# A nanobody at the phenylalanine patch of an RNA 2',3'-cyclic phosphodiesterase

A phenylalanine sits at the end of a strand, offering its ring to an approaching binder, with a tryptophan and several arginines nearby. This patch belongs to an RNA 2',3'-cyclic phosphodiesterase from Bacilli, and the binder is a nanobody. All structures and binding changes described here come from computation, with nothing measured at the bench.

Target sequence: MSGAPHYFIGIHLPEELQNYFSKWQEALTNKLPYKQWYNKKDLHITLKFLGAMEEEKLDMLSESLLSAKNFSSFDIQLGGIGTFGNPTKPRVLWAGVQKNDRLEELHHLVEQRAAQLGFPKENRIYRPHITLAKRWKAHPQEDYTDSLTNIQKQYTETKIMHVGEVIVFQIHPGRKQKYEPVKTYVLRKVSNS

Starting nanobody: QVQLVESGGGSVQAGGSLRLSCAASGVDFSNVQLGWFRQAPGKQREFVAAIDFVFGEIYYADSVKGRFTITRDNAKNTMYLQMDSLKPEDTAVYYCNARFIANYFGSDNYWGQGTQVTVSS

Residues are numbered sequentially along each chain, without an antibody numbering scheme. Every edit is in the binder, and each mutant is made from and compared with the incumbent, the best design so far.

In the starting model, binder V54, F55 and I101 gather around that phenylalanine, target F84. CDR1 hydrogen-bonds to target R127, binder E57 forms a salt bridge with target R91, and binder F47 and A50 rest against target P87.

## CDR3 and its partners in CDR2

Introducing E57→Y + R99→K + N103→K is predicted to decrease affinity sharply. Tyrosine cannot reproduce the salt bridge from binder E57 to target R91. In CDR3, R99 only grazes target Q152, and N103 skims target V97, Q98 and K99, so the lysine at 103 may meet a like charge. The mutant cannot be placed reliably, and the blame cannot be divided.

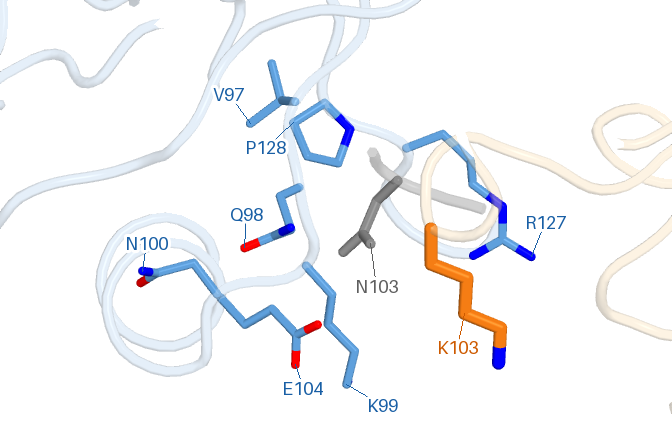
N103→K, overlaid on the earlier pose near target V97, Q98 and K99, with the old side chain gray, the new one orange and target residues blue. In every panel, a dashed line is a polar contact in that particular model; the text counts only contacts that most of the models share.

If R99→L alone were made, binding would probably be severely compromised. Leucine removes the charge and hydrogen-bonding groups of the arginine, and no dependable binding mode emerges. The faint original contact with target Q152 does not explain so large a loss.

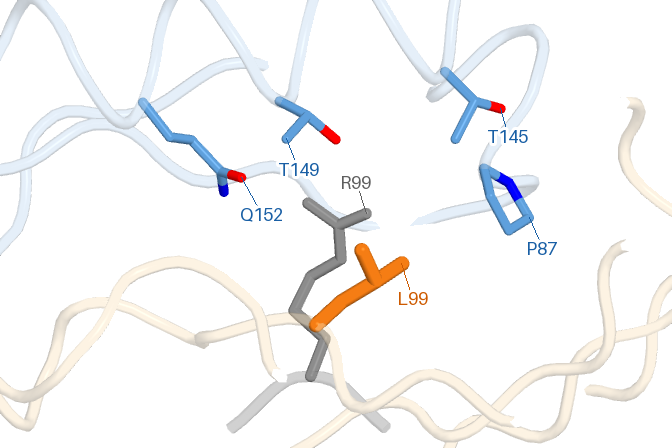
R99→L with target P87, T145, T149 and Q152.

The G106→V mutant should bind less avidly than the incumbent. This CDR3 glycine has no persistent target contact, yet with valine the placement becomes uncertain. A branched side chain may crowd the loop or restrict its backbone.

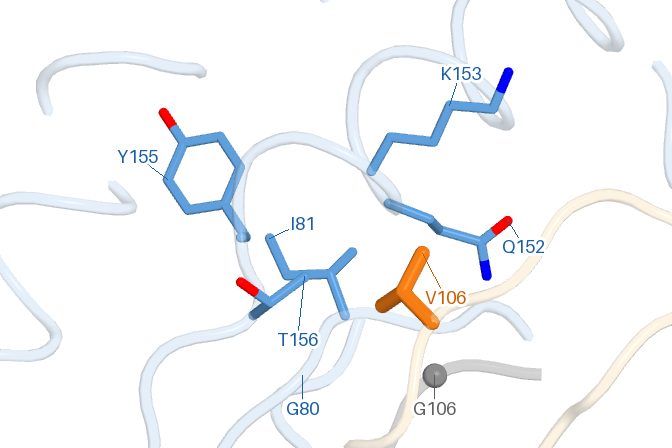
G106→V with target G80, I81, Q152, K153 and T156.

Given A50→G + R99→F + Y104→R, the model would expect greatly diminished binding. Binder A50 loses the methyl group that meets target P87, R99 becomes aromatic, and the Y104 ring beside target V97 and Q98 gives way to a cation. With no trustworthy pose, any of these could be responsible.

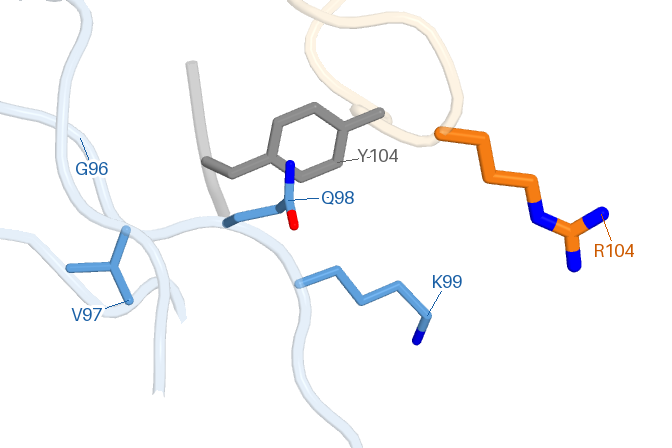
Y104→R, overlaid on the earlier pose, with target G96, V97, Q98 and K99.

Introducing R99→T lowers predicted affinity steeply. A small polar residue serves no better than leucine, and the complex is again unresolved. In this design the arginine seems to matter beyond its brush with target Q152, perhaps by shaping CDR3.

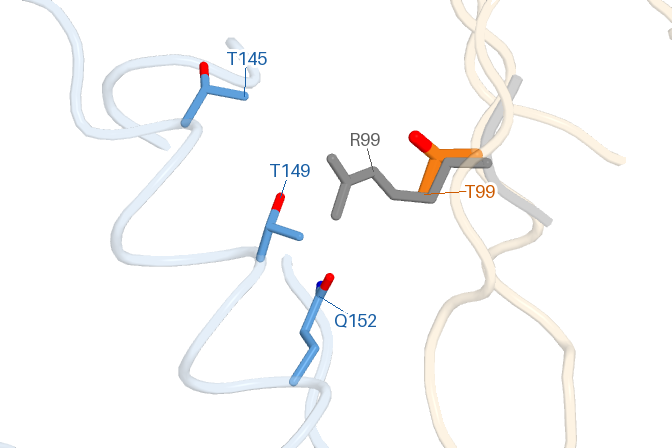
R99→T with target T145, T149 and Q152.

If V54→S + I101→L + Y104→E were made, binding would probably suffer badly. Binder V54 lies against target F84 and R127, I101 against target F84 and W94, and Y104 against target V97 and Q98. The edits remove or reshape nonpolar surface at all these places, a plausible collective cause, but the mutant's own contacts are uncertain.

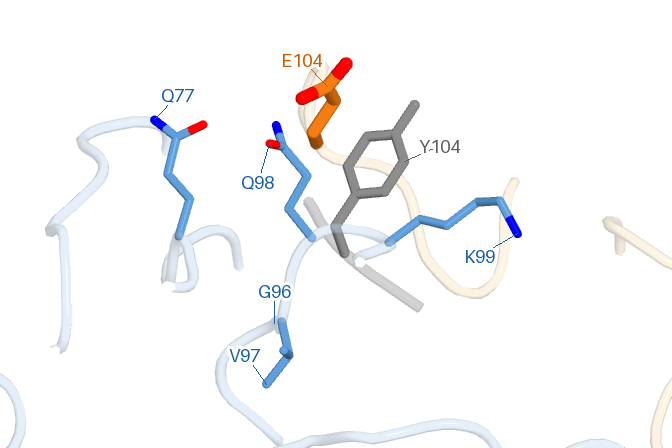
Y104→E, overlaid on the earlier pose, with target Q77, G96, V97, Q98 and K99.

## Around target F84 and G85

The Q33→M mutant is expected to bind less avidly. Binder Q33, in CDR1, hydrogen-bonds to the backbone of target G85 and leans on target P87. Methionine has similar length but no amide, and the model finds no secure placement. A nonpolar chain may sit poorly next to this backbone.

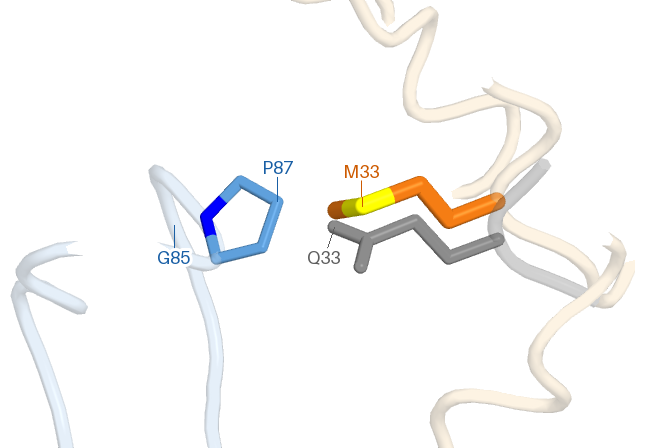
Q33→M with target G85 and P87.

Given F55→E, the model would expect diminished binding. The CDR2 phenylalanine lies against target F84 and R124, whereas glutamate only grazes R124. Binder F53 picks up contact with target R127, without making up the difference. Despite the nearby arginines, this position appears to favor a ring over a negative charge.

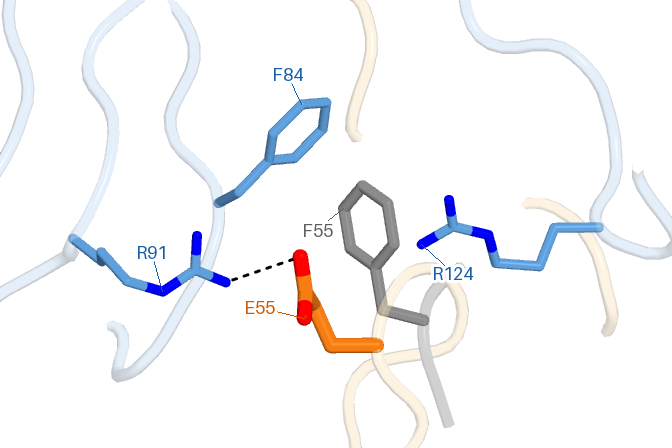
F55→E with target F84, R91 and R124.

## The rim at target Q98 and the back of CDR1

Introducing Y104→N leaves predicted affinity essentially unchanged. The tyrosine touches target V97 and Q98, and asparagine settles against target G96 and Q98 instead. A smaller polar residue apparently suffices here, though the starting design remains the incumbent.

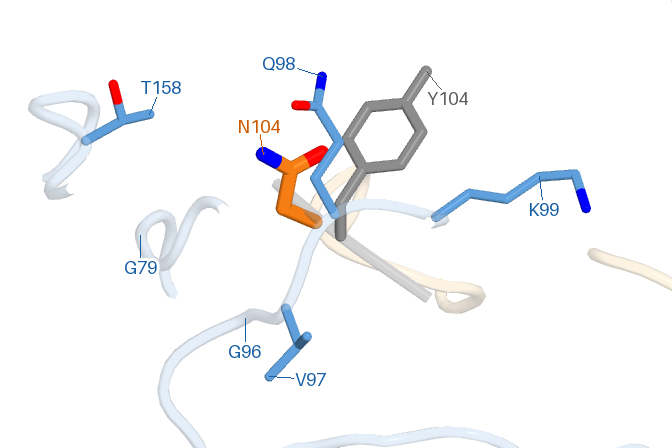
Y104→N with target G96, V97, Q98 and K99.

If V32→I were made, binding would probably improve. Neither residue at this CDR1 position holds a steady target contact, and binder V54 even loses touch with target R127. The contacts do not explain the gain, although the extra carbon might support the loops from within. This mutant becomes the incumbent.

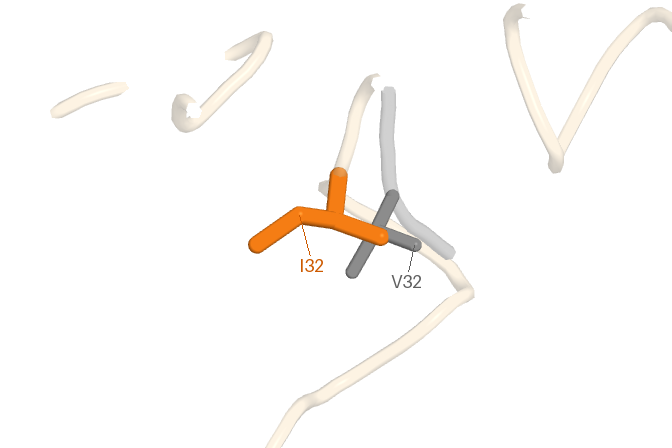
V32→I, with no target residue close enough to be drawn.

## CDR3 between target W94 and Q152

The F105→L mutant should bind less avidly than this incumbent. The phenylalanine just reaches target T156, and leucine just reaches target Q98. Elsewhere, binder N31 loses its hydrogen bond to target R127, binder R45 its salt bridge to target D146, and binder I101 its contact with target W94. The cost therefore seems indirect.

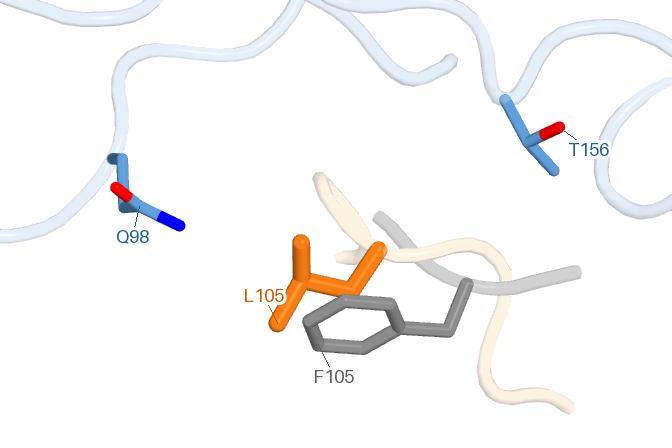
F105→L with target Q98 and T156.

Given I101→F, the model would expect weaker binding. In the incumbent, I101 touches target F84 and W94 and forms a backbone hydrogen bond with target T83. Phenylalanine keeps only F84. The nanobody repositions, regaining contact between its V54 and target R127 but losing others, including the salt bridge to target D146. The ring may be too bulky for this niche.

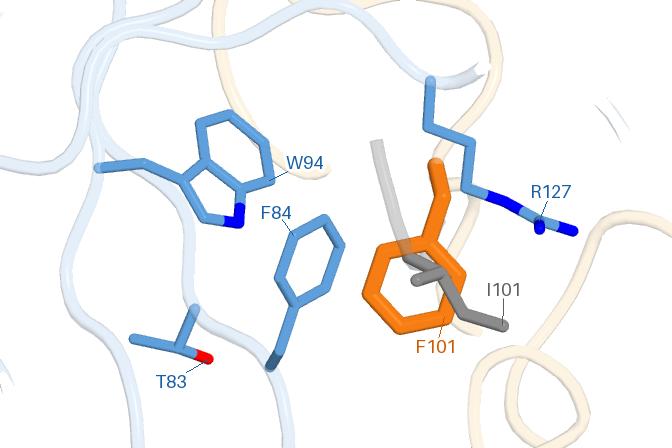
I101→F with target T83, F84, W94 and R127, the old binder overlaid on the new pose.

Introducing S30→D + F105→L + G106→S is predicted to reduce affinity greatly. Binder D30 keeps the backbone hydrogen bond to target R127 and adds contact with target I125, while L105 meets target G79 and Q98. However, S106 loses the glycine's light contacts around target Q152, and as the binder moves, its I101, N103 and Y104 part from target W94, Q152 and G96, respectively. Local gains apparently fail to offset a displaced CDR3.

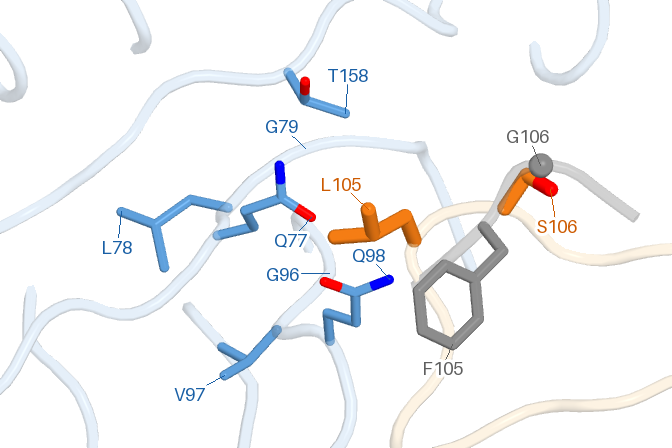
F105→L + G106→S with target Q77, L78, G79, Q98 and T158, the old binder overlaid on the new pose.

If R99→G + I101→L + Y104→G were made, binding would probably be much the same. Binder R99 gives up the hydrogen bond it now makes to target Q152, and Y104 its hold on target G96, V97 and Q98. L101 keeps the backbone bond to target T83 but trades target F84 and W94 for L148 and Q152. The nanobody reseats, with its N31 and F53 gaining contacts at target R127. The arginine is thus dispensable in this altered setting, but the incumbent stays.

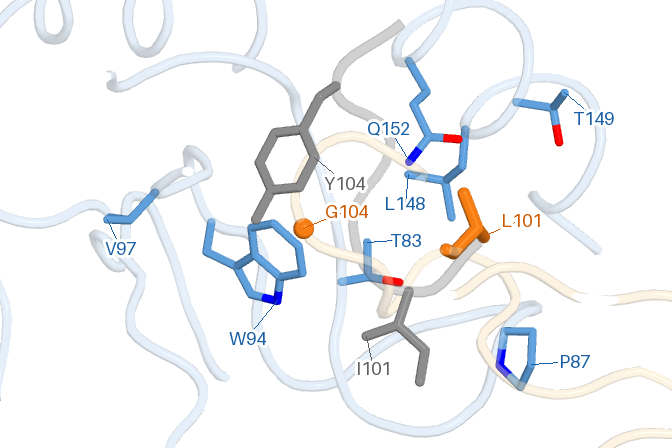
I101→L + Y104→G with target T83, W94, V97, L148 and Q152.

## CDR1 and CDR2 facing the target arginines

The F29→S + Q33→N + V54→Y mutant should bind more avidly than the incumbent. Binder position 29 has no steady target contact either way, and the shorter N33 gives up target G85 and P87. Where V54 only skims target I125 and R127, tyrosine lies against target F84, R127 and H129 and makes a backbone hydrogen bond with target R124.

The binder settles differently, bringing its D52 and F55 onto target G85, and F55 onto target R91, while its I101 leaves target F84 and its N31 loses the bond to target R127. An aromatic ring suits such flat neighbors, making Y54 a plausible contributor, but no mutant isolates it. All three edits are carried forward.

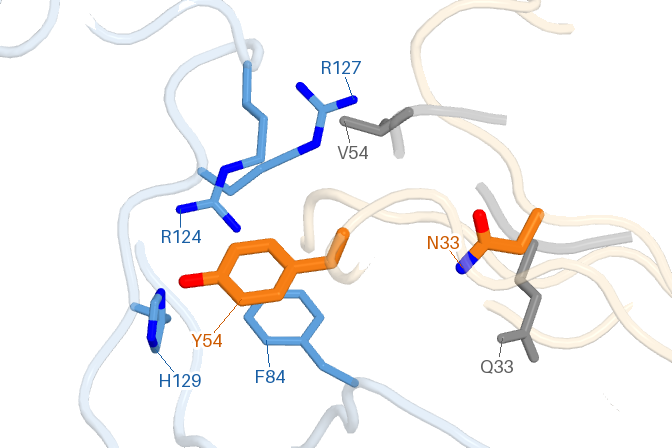
V54→Y + Q33→N with target F84, R124, R127 and H129, the old binder overlaid on the new pose.

## CDR3 along the strand at target G79

Given D108→Y, the model would expect essentially unaltered binding. Aspartate and tyrosine alike only graze target Q152. Binder N31 regains its bond to target R127 and binder Y104 meets target Q98, without evident benefit. Position 108 seems peripheral, and the edit is not kept.

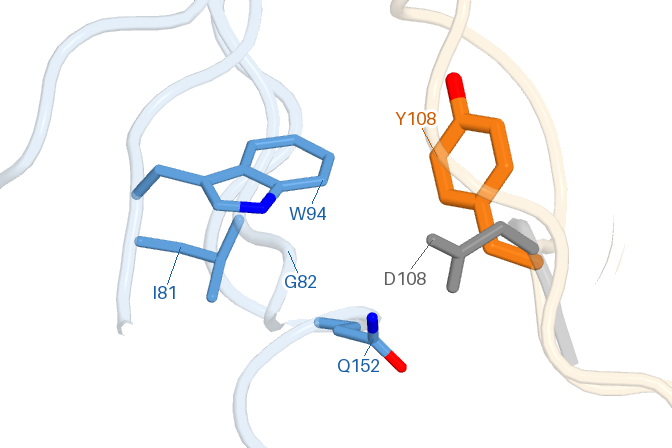
D108→Y with target I81, G82, W94 and Q152.

Introducing F105→L into the present incumbent increases predicted affinity. Phenylalanine makes only glancing contact with target Q98, whereas leucine nestles among target Q77, L78, G79, Q98 and T158. Binder Y104 gains a backbone hydrogen bond with target V97 and contact with target Q98, and binder N31 again bonds to target R127. The same edit was unfavorable earlier, which suggests that the intervening edits position CDR3 so that leucine can fit. It is carried forward.

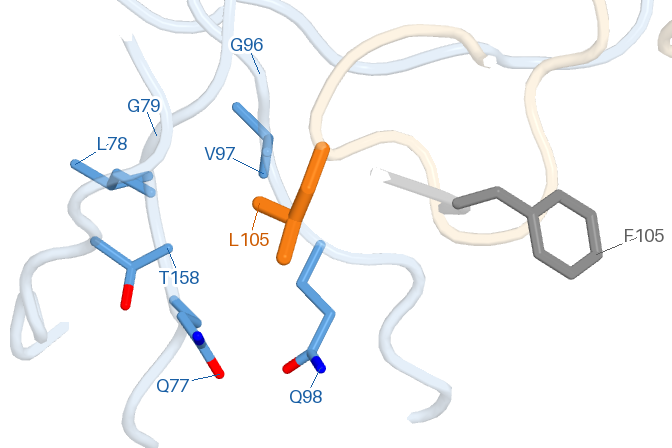
F105→L with target Q77, L78, G79, Q98 and T158, the old binder overlaid on the new pose.

If G106→S were made, binding would probably be little affected. Glycine skims the target strand from G79 to G82, along with target W94. Serine remains lightly against target G80, I81 and W94, while binder L105 loses target G79. A small side chain seems tolerable in this setting, and the incumbent stands.

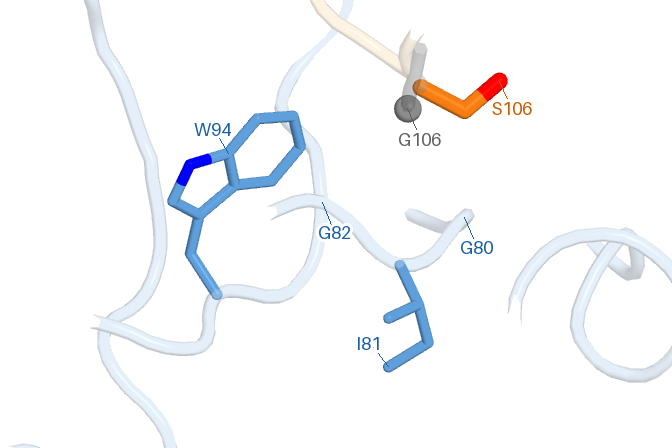
G106→S with target G80, I81, G82 and W94.

## The assembled interface

The best design overall carries F29→S + V32→I + Q33→N + V54→Y + F105→L. It is predicted to bind far better than the start, with a confidently modelled interface.

Final nanobody: QVQLVESGGGSVQAGGSLRLSCAASGVDSSNINLGWFRQAPGKQREFVAAIDFYFGEIYYADSVKGRFTITRDNAKNTMYLQMDSLKPEDTAVYYCNARFIANYLGSDNYWGQGTQVTVSS

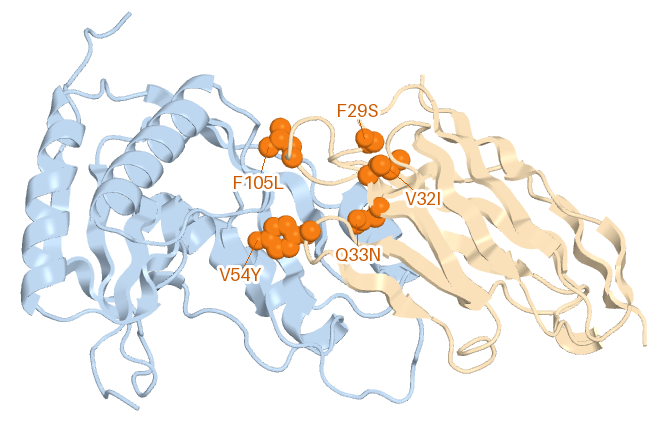
The final complex, with the target pale blue, the binder pale orange and the side chains that differ from the start as orange spheres.

The predictions favor an aromatic CDR2 around target F84. Binder Y54 lies against target F84, R124 and R127, and binder F55 against target F84, G85, R91 and V92, though only position 55 was edited alone. Polar partners surround them: binder E57 pairs with target R91, D52 bonds to the target G85 backbone, and S30 and N31 bond to target R127. Binder F47 and A50 cover target P87.

In CDR3, the predictions favor aliphatic side chains: isoleucine at 101 against target W94, and leucine at 105 beside target G79, the latter only once the CDR1 and CDR2 edits are present. Isoleucine at 32 appears to help from behind the interface. Binder positions 104 and 108 tolerate some change, while 106 is best kept small.

The predictions argue against glutamate at binder position 55, phenylalanine at 101, valine at 106, methionine at 33, and replacing R99 on its own. Because these loops appear to depend on one another, an edit's predicted value holds only for the design in which it is made.